Side-chain changes in a minibinder against a DUF7718 protein

The target was a DUF7718 domain-containing protein from Halobacteria, possibly just one domain of it. Its site spanned strands, helices and loops, mixing hydrophobic side chains with charged ones.

Target sequence: MHKLRTLSLPTYRGREFFFTVFVEPDPTPFESFSVPADADQWGMSIHFQPDDPYESHVEVARIDTSHGEPHFDHLYASTQRKEWLGHEYTFDDARQRLLSNWRAYADQFSERDAGEF

Starting minibinder, 94 residues: SIYDVRVTYPQAVIILVEVVELVLGKKNGEKMEEFLDKNAKSLGIDPDDTIGGITYKDVKKAMLRFMKEEKVSKENQDIILKELVQVFRELEAQ

Computed backbone of the complex, before any changes:
Amino acid sequence: MHKLRTLSLPTYRGREFFFTVFVEPDPTPFESFSVPADADQWGMSIHFQPDDPYESHVEVARIDTSHGEPHFDHLYASTQRKEWLGHEYTFDDARQRLLSNWRAYADQFSERDAGEF
Amino acid sequence: SIYDVRVTYPQAVIILVEVVELVLGKKNGEKMEEFLDKNAKSLGIDPDDTIGGITYKDVKKAMLRFMKEEKVSKENQDIILKELVQVFRELEAQ
């Protein structure tokens, strides 16, 4: 999937957090900032940059349709479980869930490994 | 400078509606579209502009008025305004 937009979220627990939306096929740049109505797949992620700026961002939560049905990867959890959400679960449902709860995900991620932040 | 960027009214509508939708959800994006239909002219934005006379300052003014009327939280206002700046930086780079 291709990155559509990245929002900068407030700094939390000493880290800058981000919310990124992905889409398939490749979006038309600038002319749309939203998931197109005809998009084959969509995804979104809460992530942060590690202390080392050359390392990849670490995902703490992800929702996407890459396996044919919307699912939530609970990457912040010690089990890192996958939750299947059902075909009726919308992009807007996913956006609201991640943007309403990202601090709680960050808290649980930090509690898994004290000092990871 | 993002202050030199000029957009048409259809472009301004896309920017305003879609930034709102991304941060606040689809229902609020629809409210922004309705808000622009009712208020663009009174905000000094020409809804017939197809040649690109609309500036970052015009777009920001419309966004601030909308967020005041809709009582958008301070946190969401900061996210929205930061994204608005980023959109205009990308337009400048084209």
């Amino acid at each position: 999937m291709h990155k559509l937009r990245t929002l900068s979220l407030p700094t939390y627990r000493g880290r800058e957090f981000f919310f990124t939306v992905f889409v398939e096929p490749d979006p038309t740049p600038f002319e749309s900032f939203s998931v197109p109505a005809d998009a084959d797949q969509w995804g979104m992620s809460i992530h942060f940059q590690p202390d080392d700026p050359y390392e990849s961002h670490v995902e703490v939560a992800r929702i996407d349709t890459s396996h044919g049905e919307p699912h939530f990867d609970h990457l912040y959890a010690s089990t890192q479980r996958k939750e299947w959400l059902g075909h009726e679960y919308t992009f807007d449902d996913a956006r609201q869930r991640l943007l309403s709860n990202w601090r709680a995900y960050a808290d649980q991620f930090s509690e898994r490994d004290a000092g990871e932040f | 400078s993002i202050y030199d960027v000029r957009v048409t009214y259809p472009q301004a509508v896309i920017i305003l509606v879609e930034v709102v939708e991304l941060v606040l959800g689809k229902k609020n994006g629809e409210k922004m579209e309705e808000f622009l239909d009712k208020n663009a002219k009174s905000l000094g934005i020409d809804p017939d502009d197809t040649i690109g006379g609309i500036t970052y300052k015009d777009v920001k003014k419309a966004m601030l008025r909308f967020m005041k009327e809709e009582k958008v939280s301070k946190e969401n206002q900061d996210i929205i305004l930061k994204e608005l700046v980023q959109v205009f930086r990308e337009l400048e780079a084209q």

All structures and binding outcomes here were estimated by computation, and none was measured. Each variant was compared with the template, meaning the best design up to that point. Residues belong to the binder unless I label them as the target's.

The predicted affinity of the Val23Met variant came out behind the template's. In helix 1, Val23 had rested against target Leu7 while its backbone hydrogen-bonded to target Arg95. Methionine gave no reliable model of the complex, so I can only suggest that its longer side chain fitted poorly.

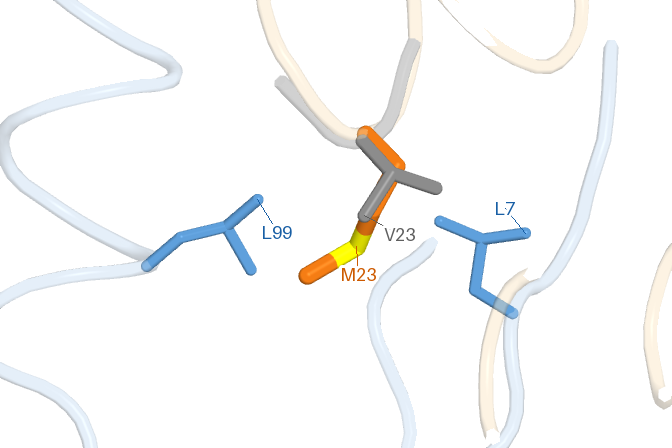
Val23Met is shown with the old side chain in gray, the new one in orange, and target Leu7 and Leu99 in blue. Throughout, dashed lines are the polar contacts of just the one model drawn; only those that persist from model to model count as bonds in the text.

The Lys82Tyr variant looked like a far worse binder in the prediction. Lys82, in helix 4, had lain against target Ser8. With a rigid ring in place of that flexible chain, the binder could not be placed with confidence.

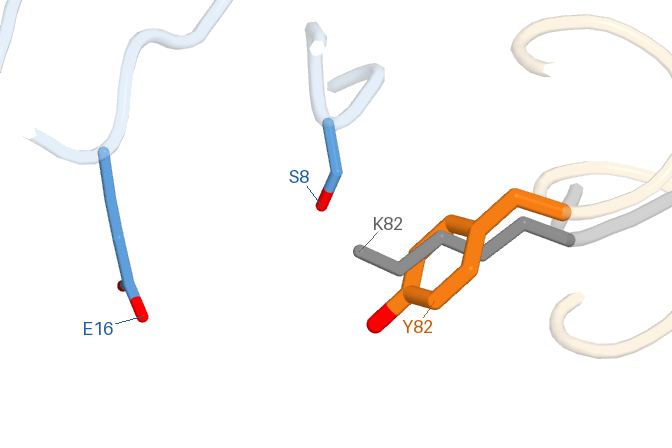
Lys82Tyr is shown with target Ser8 and Glu16.

The binder bearing Glu83Trp was predicted to underperform the template badly. Glu83, also in helix 4, had formed a salt bridge with target Arg5 and touched target Leu7. No dependable bound structure emerged, plausibly because tryptophan removed the charge pairing while adding bulk.

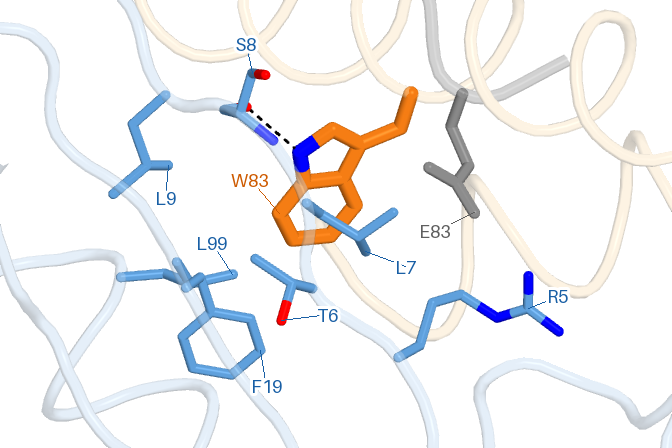
Glu83Trp is shown with target residues including Arg5, Leu7 and Phe19.

As I read the prediction, Ile14Leu was a non-event for binding, and the template stayed. Ile14, in helix 1, had no consistent target contact, and leucine only grazed target Glu31. Nearby, Glu18 lost its hydrogen bond to the target's Phe33 backbone and its packing against target Ser34, at no apparent net cost.

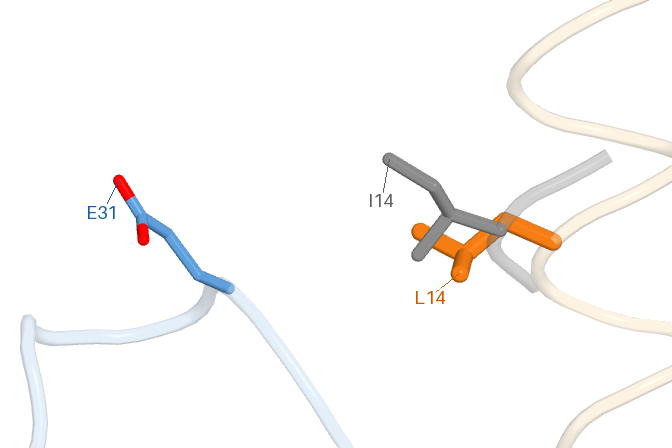
Ile14Leu is shown with target Glu31.

In computed affinity, Val87Ile came out ahead, and this variant became the template. Both side chains at this helix 4 position packed against target Phe33. Isoleucine keeps valine's branching and adds one carbon, so it probably filled the space beside the same ring more fully.

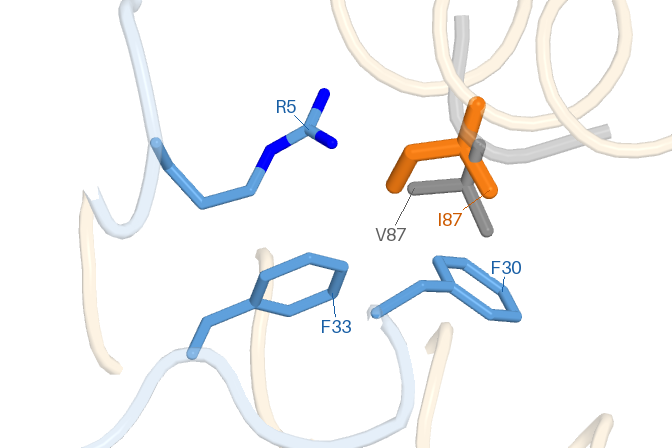
Val87Ile is shown with target Arg5, Phe30 and Phe33.

Glu83Arg looked like a much poorer binder when modelled. Glutamate's salt-bridge partner, target Arg5, would now have faced another positive charge, and no trustworthy complex was found. Together with the tryptophan result, this suggested that the acid at position 83 mattered.

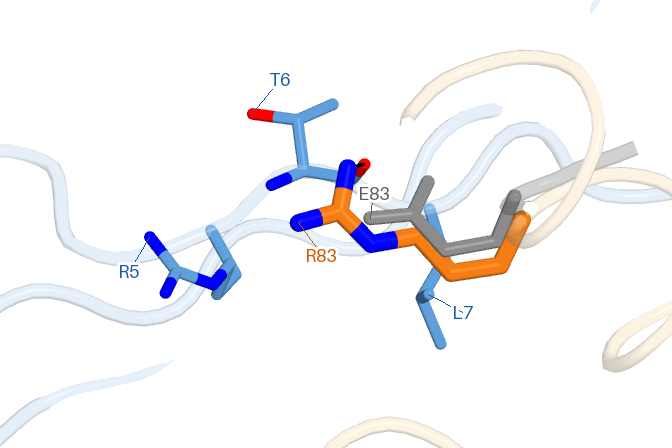
Glu83Arg is shown with target Arg5, Thr6 and Leu7.

The binder bearing Leu22Phe fell far short of the template in predicted binding. Leu22, in helix 1, had sat against target Arg5 and Leu7, and phenylalanine additionally reached target Phe19, Val21 and Phe33. Elsewhere, Glu75 gained a hydrogen bond to target Trp102, while Ile79 and Lys82 picked up target Leu9. However, Glu18 lost its hydrogen bonds to target Ser34, and the Lys26 backbone lost its bond to target Asp92. My inference is that the ring shifted the binder, trading useful polar contacts for extra packing.

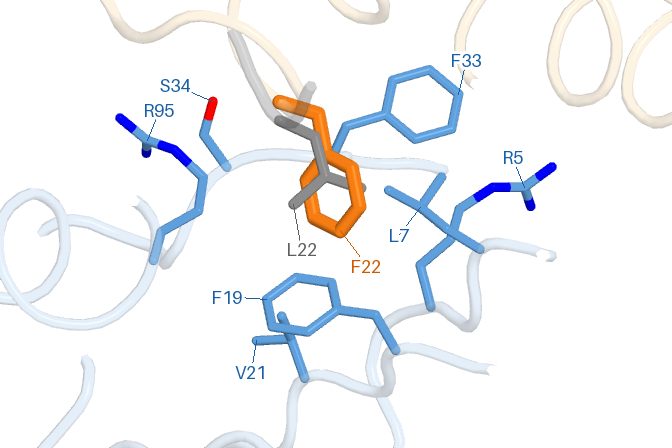
Leu22Phe is shown with target residues including Arg5, Leu7, Phe19, Val21 and Phe33.

The way I see it, Lys82Arg was a large loss for predicted binding. Where lysine had packed against target Ser8, arginine hydrogen-bonded to that residue's backbone. With the charge kept and a bond added, the contacts did not explain the drop.

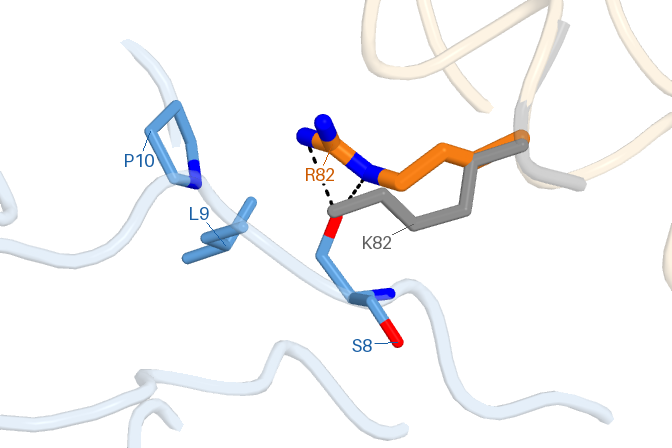
Lys82Arg is shown with target Ser8, Leu9 and Pro10.

The expected affinity of Lys82Tyr, this time on the template containing Ile87, came out far behind. Tyrosine lay against target Ser8 just as lysine had. Lost charge could not also account for the arginine result, so perhaps this position suited lysine's slim tip better than a broad, flat group.

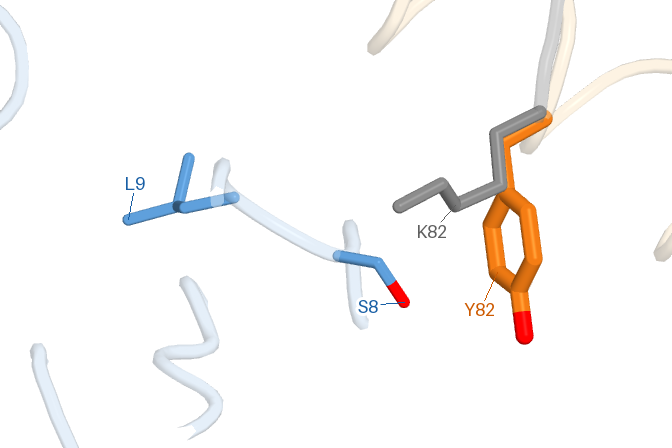
Lys82Tyr is shown with target Ser8 and Leu9.

The Val19Thr variant looked like a better binder in the model and became the template, retaining Ile87. Val19, in helix 1, had touched target Phe33, whereas threonine made no lasting target contact. Swapping a methyl for a hydroxyl adds polarity at nearly the same size, but the contacts left the benefit unexplained.

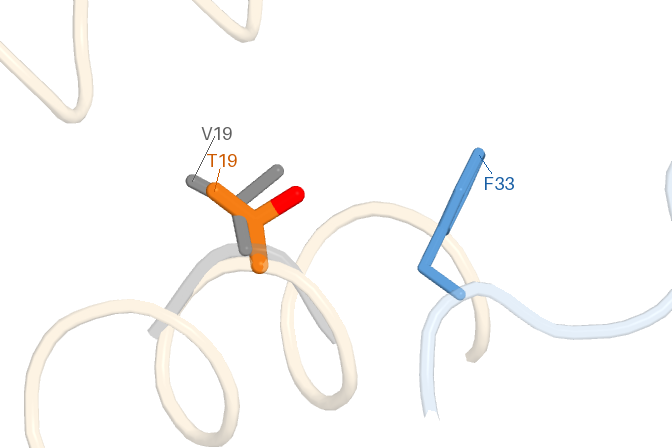
Val19Thr is shown with target Phe33.

The binder bearing Val7Leu was predicted to perform like the template, and the change was not kept. Neither side chain at this loop position consistently reached the target, which probably explains the tie.

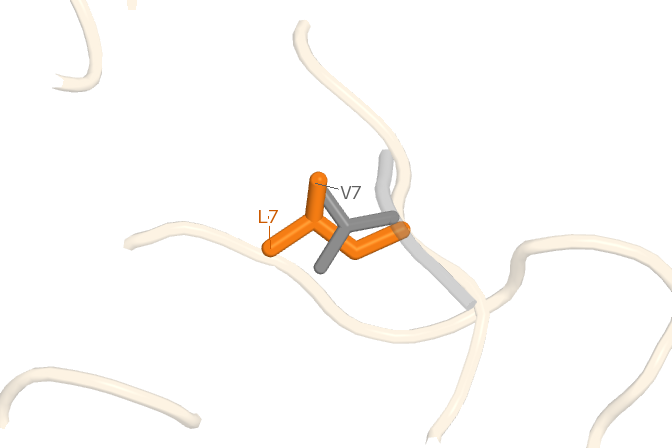
Val7Leu is shown with no target residue close enough to draw.

I read Glu18Asn as a gain for predicted binding, and it joined Thr19 and Ile87 in the template. In helix 1, Glu18 had packed against target Phe33 and hydrogen-bonded to target Ser34. Asparagine packed against both and hydrogen-bonded to the target's Phe33 backbone, while Ile14 switched from target Phe33 to target Phe30. A short, neutral amide can both donate and accept hydrogen bonds, which may have suited a close approach to this backbone.

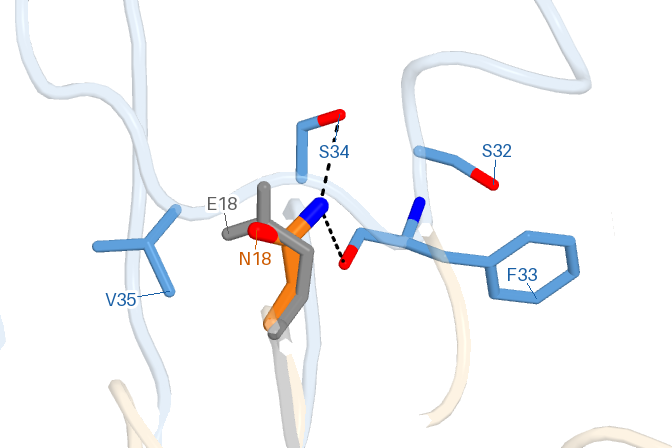
Glu18Asn is shown with target Ser32, Phe33, Ser34 and Val35.

The computed affinity of Val23Trp trailed the template's by a wide margin. Valine had still held its contacts with target Leu7 and Arg95, but tryptophan gave no convincing bound arrangement. Both larger replacements had now fared worse, which pointed to limited room.

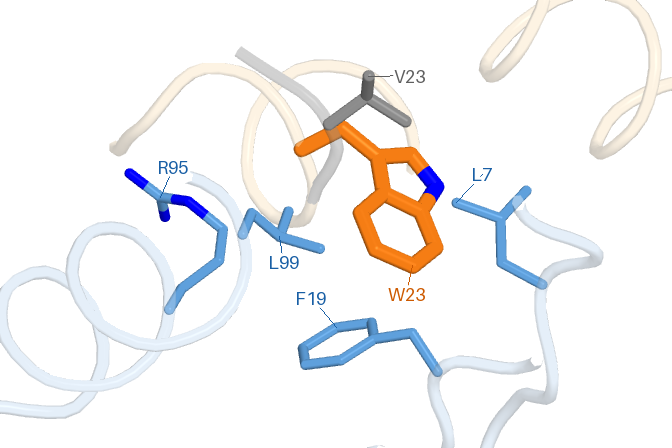
Val23Trp is shown with target Leu7, Phe19, Arg95 and Leu99.

Ile14Leu, modelled on the current template, looked like neither a better nor a worse binder, so isoleucine stayed. Ile14 had by now settled against target Phe30, while leucine only brushed target Phe30 and Phe33. The exact branching here seemed to matter little.

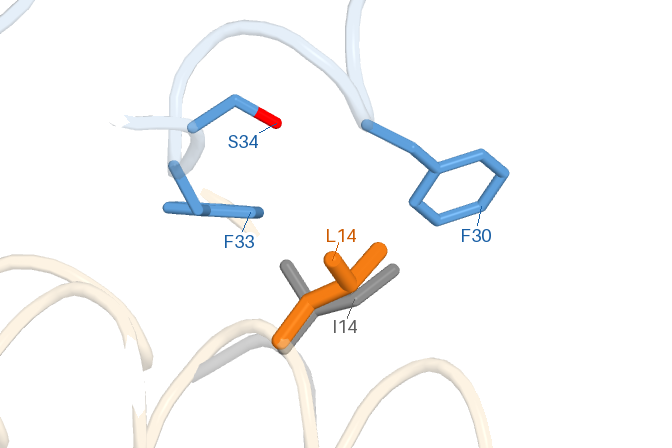
Ile14Leu is shown with target Phe30, Phe33 and Ser34.

The binder bearing Glu21Asp was predicted to underperform the template severely. Glu21, in helix 1, had leaned on target Val35. The shorter aspartate put its negative charge near target Asp92, and the Lys26 backbone lost its hydrogen bond to that residue. Repulsion was a likely cause, since even a change that keeps a charge can move it somewhere unfavorable.

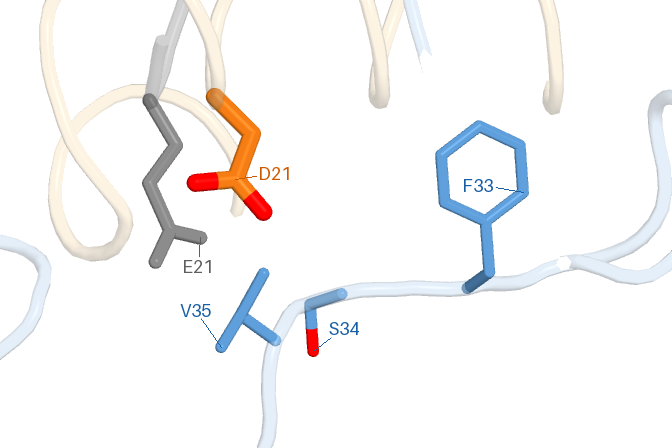
Glu21Asp is shown with target Phe33, Ser34 and Val35.

To my eye, Leu22Tyr was a heavy loss for modelled binding. Leucine had nestled against target Arg5, Leu7 and Phe19. Of those, tyrosine kept only Arg5, turning toward target Val21, Ser34 and Val35 and hydrogen-bonding to the target's Ser34 backbone. Val23 and Ile79 both lost contact with target Leu7, though Ile79 gained target Leu9. As with phenylalanine, the ring seemed to find new partners at its neighbors' expense.

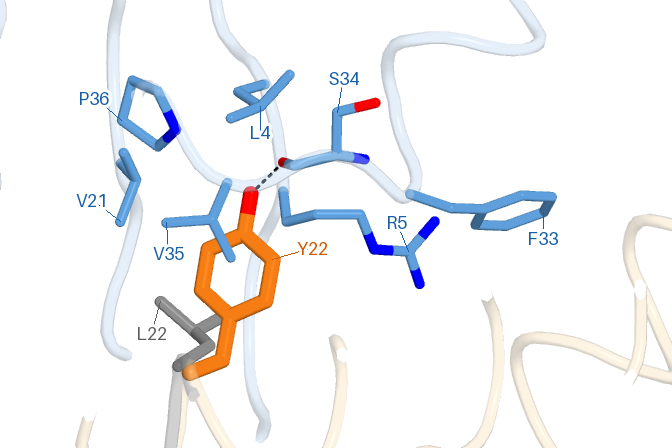
Leu22Tyr is shown with target residues including Arg5, Val21, Ser34 and Val35.

The best design overall carried Glu18Asn, Val19Thr and Val87Ile. Its predicted binding was far better than the starting design's, and its interface was modelled with confidence.

Final sequence: SIYDVRVTYPQAVIILVNTVELVLGKKNGEKMEEFLDKNAKSLGIDPDDTIGGITYKDVKKAMLRFMKEEKVSKENQDIILKELVQIFRELEAQ

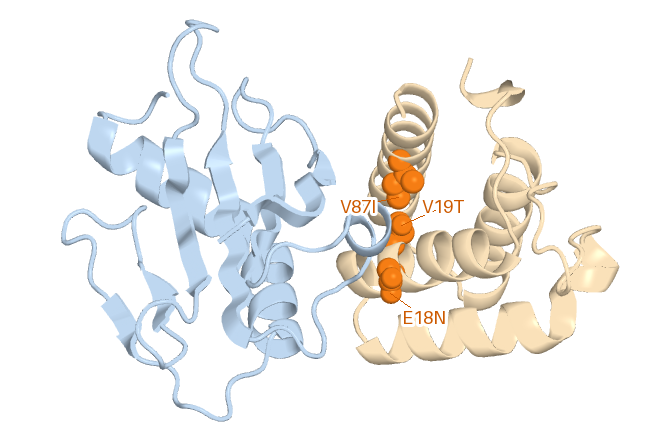
The final complex is shown with the target in pale blue, the binder in pale orange, and binder Asn18, Thr19 and Ile87 as orange spheres.

Against this target, the predictions favored aliphatic side chains of the right size on helices 1 and 4. Leu22, Val23 and Ile79 gathered around target Leu7, and Ile87 and Leu91 met target Phe33, with isoleucine preferred over valine at 87. Among polar residues, they favored Asn18 against the target's Phe33 backbone, threonine at 19, the full length of Glu21, and Glu83 paired with target Arg5. Lysine remained the preferred residue at 82, despite having no steady contact in the final model. Salt bridges from Glu90 to target Arg5 and from Glu75 to target Arg103 were also present, as was the Lys26 backbone bond to target Asp92, though none of those positions was varied.

Positions 7 and 14 tolerated leucine without benefit. The predictions argued against aromatic rings at 22, larger side chains at 23, aspartate at 21, arginine or tyrosine at 82, and replacing the acid at 83 with a bulky or positive residue.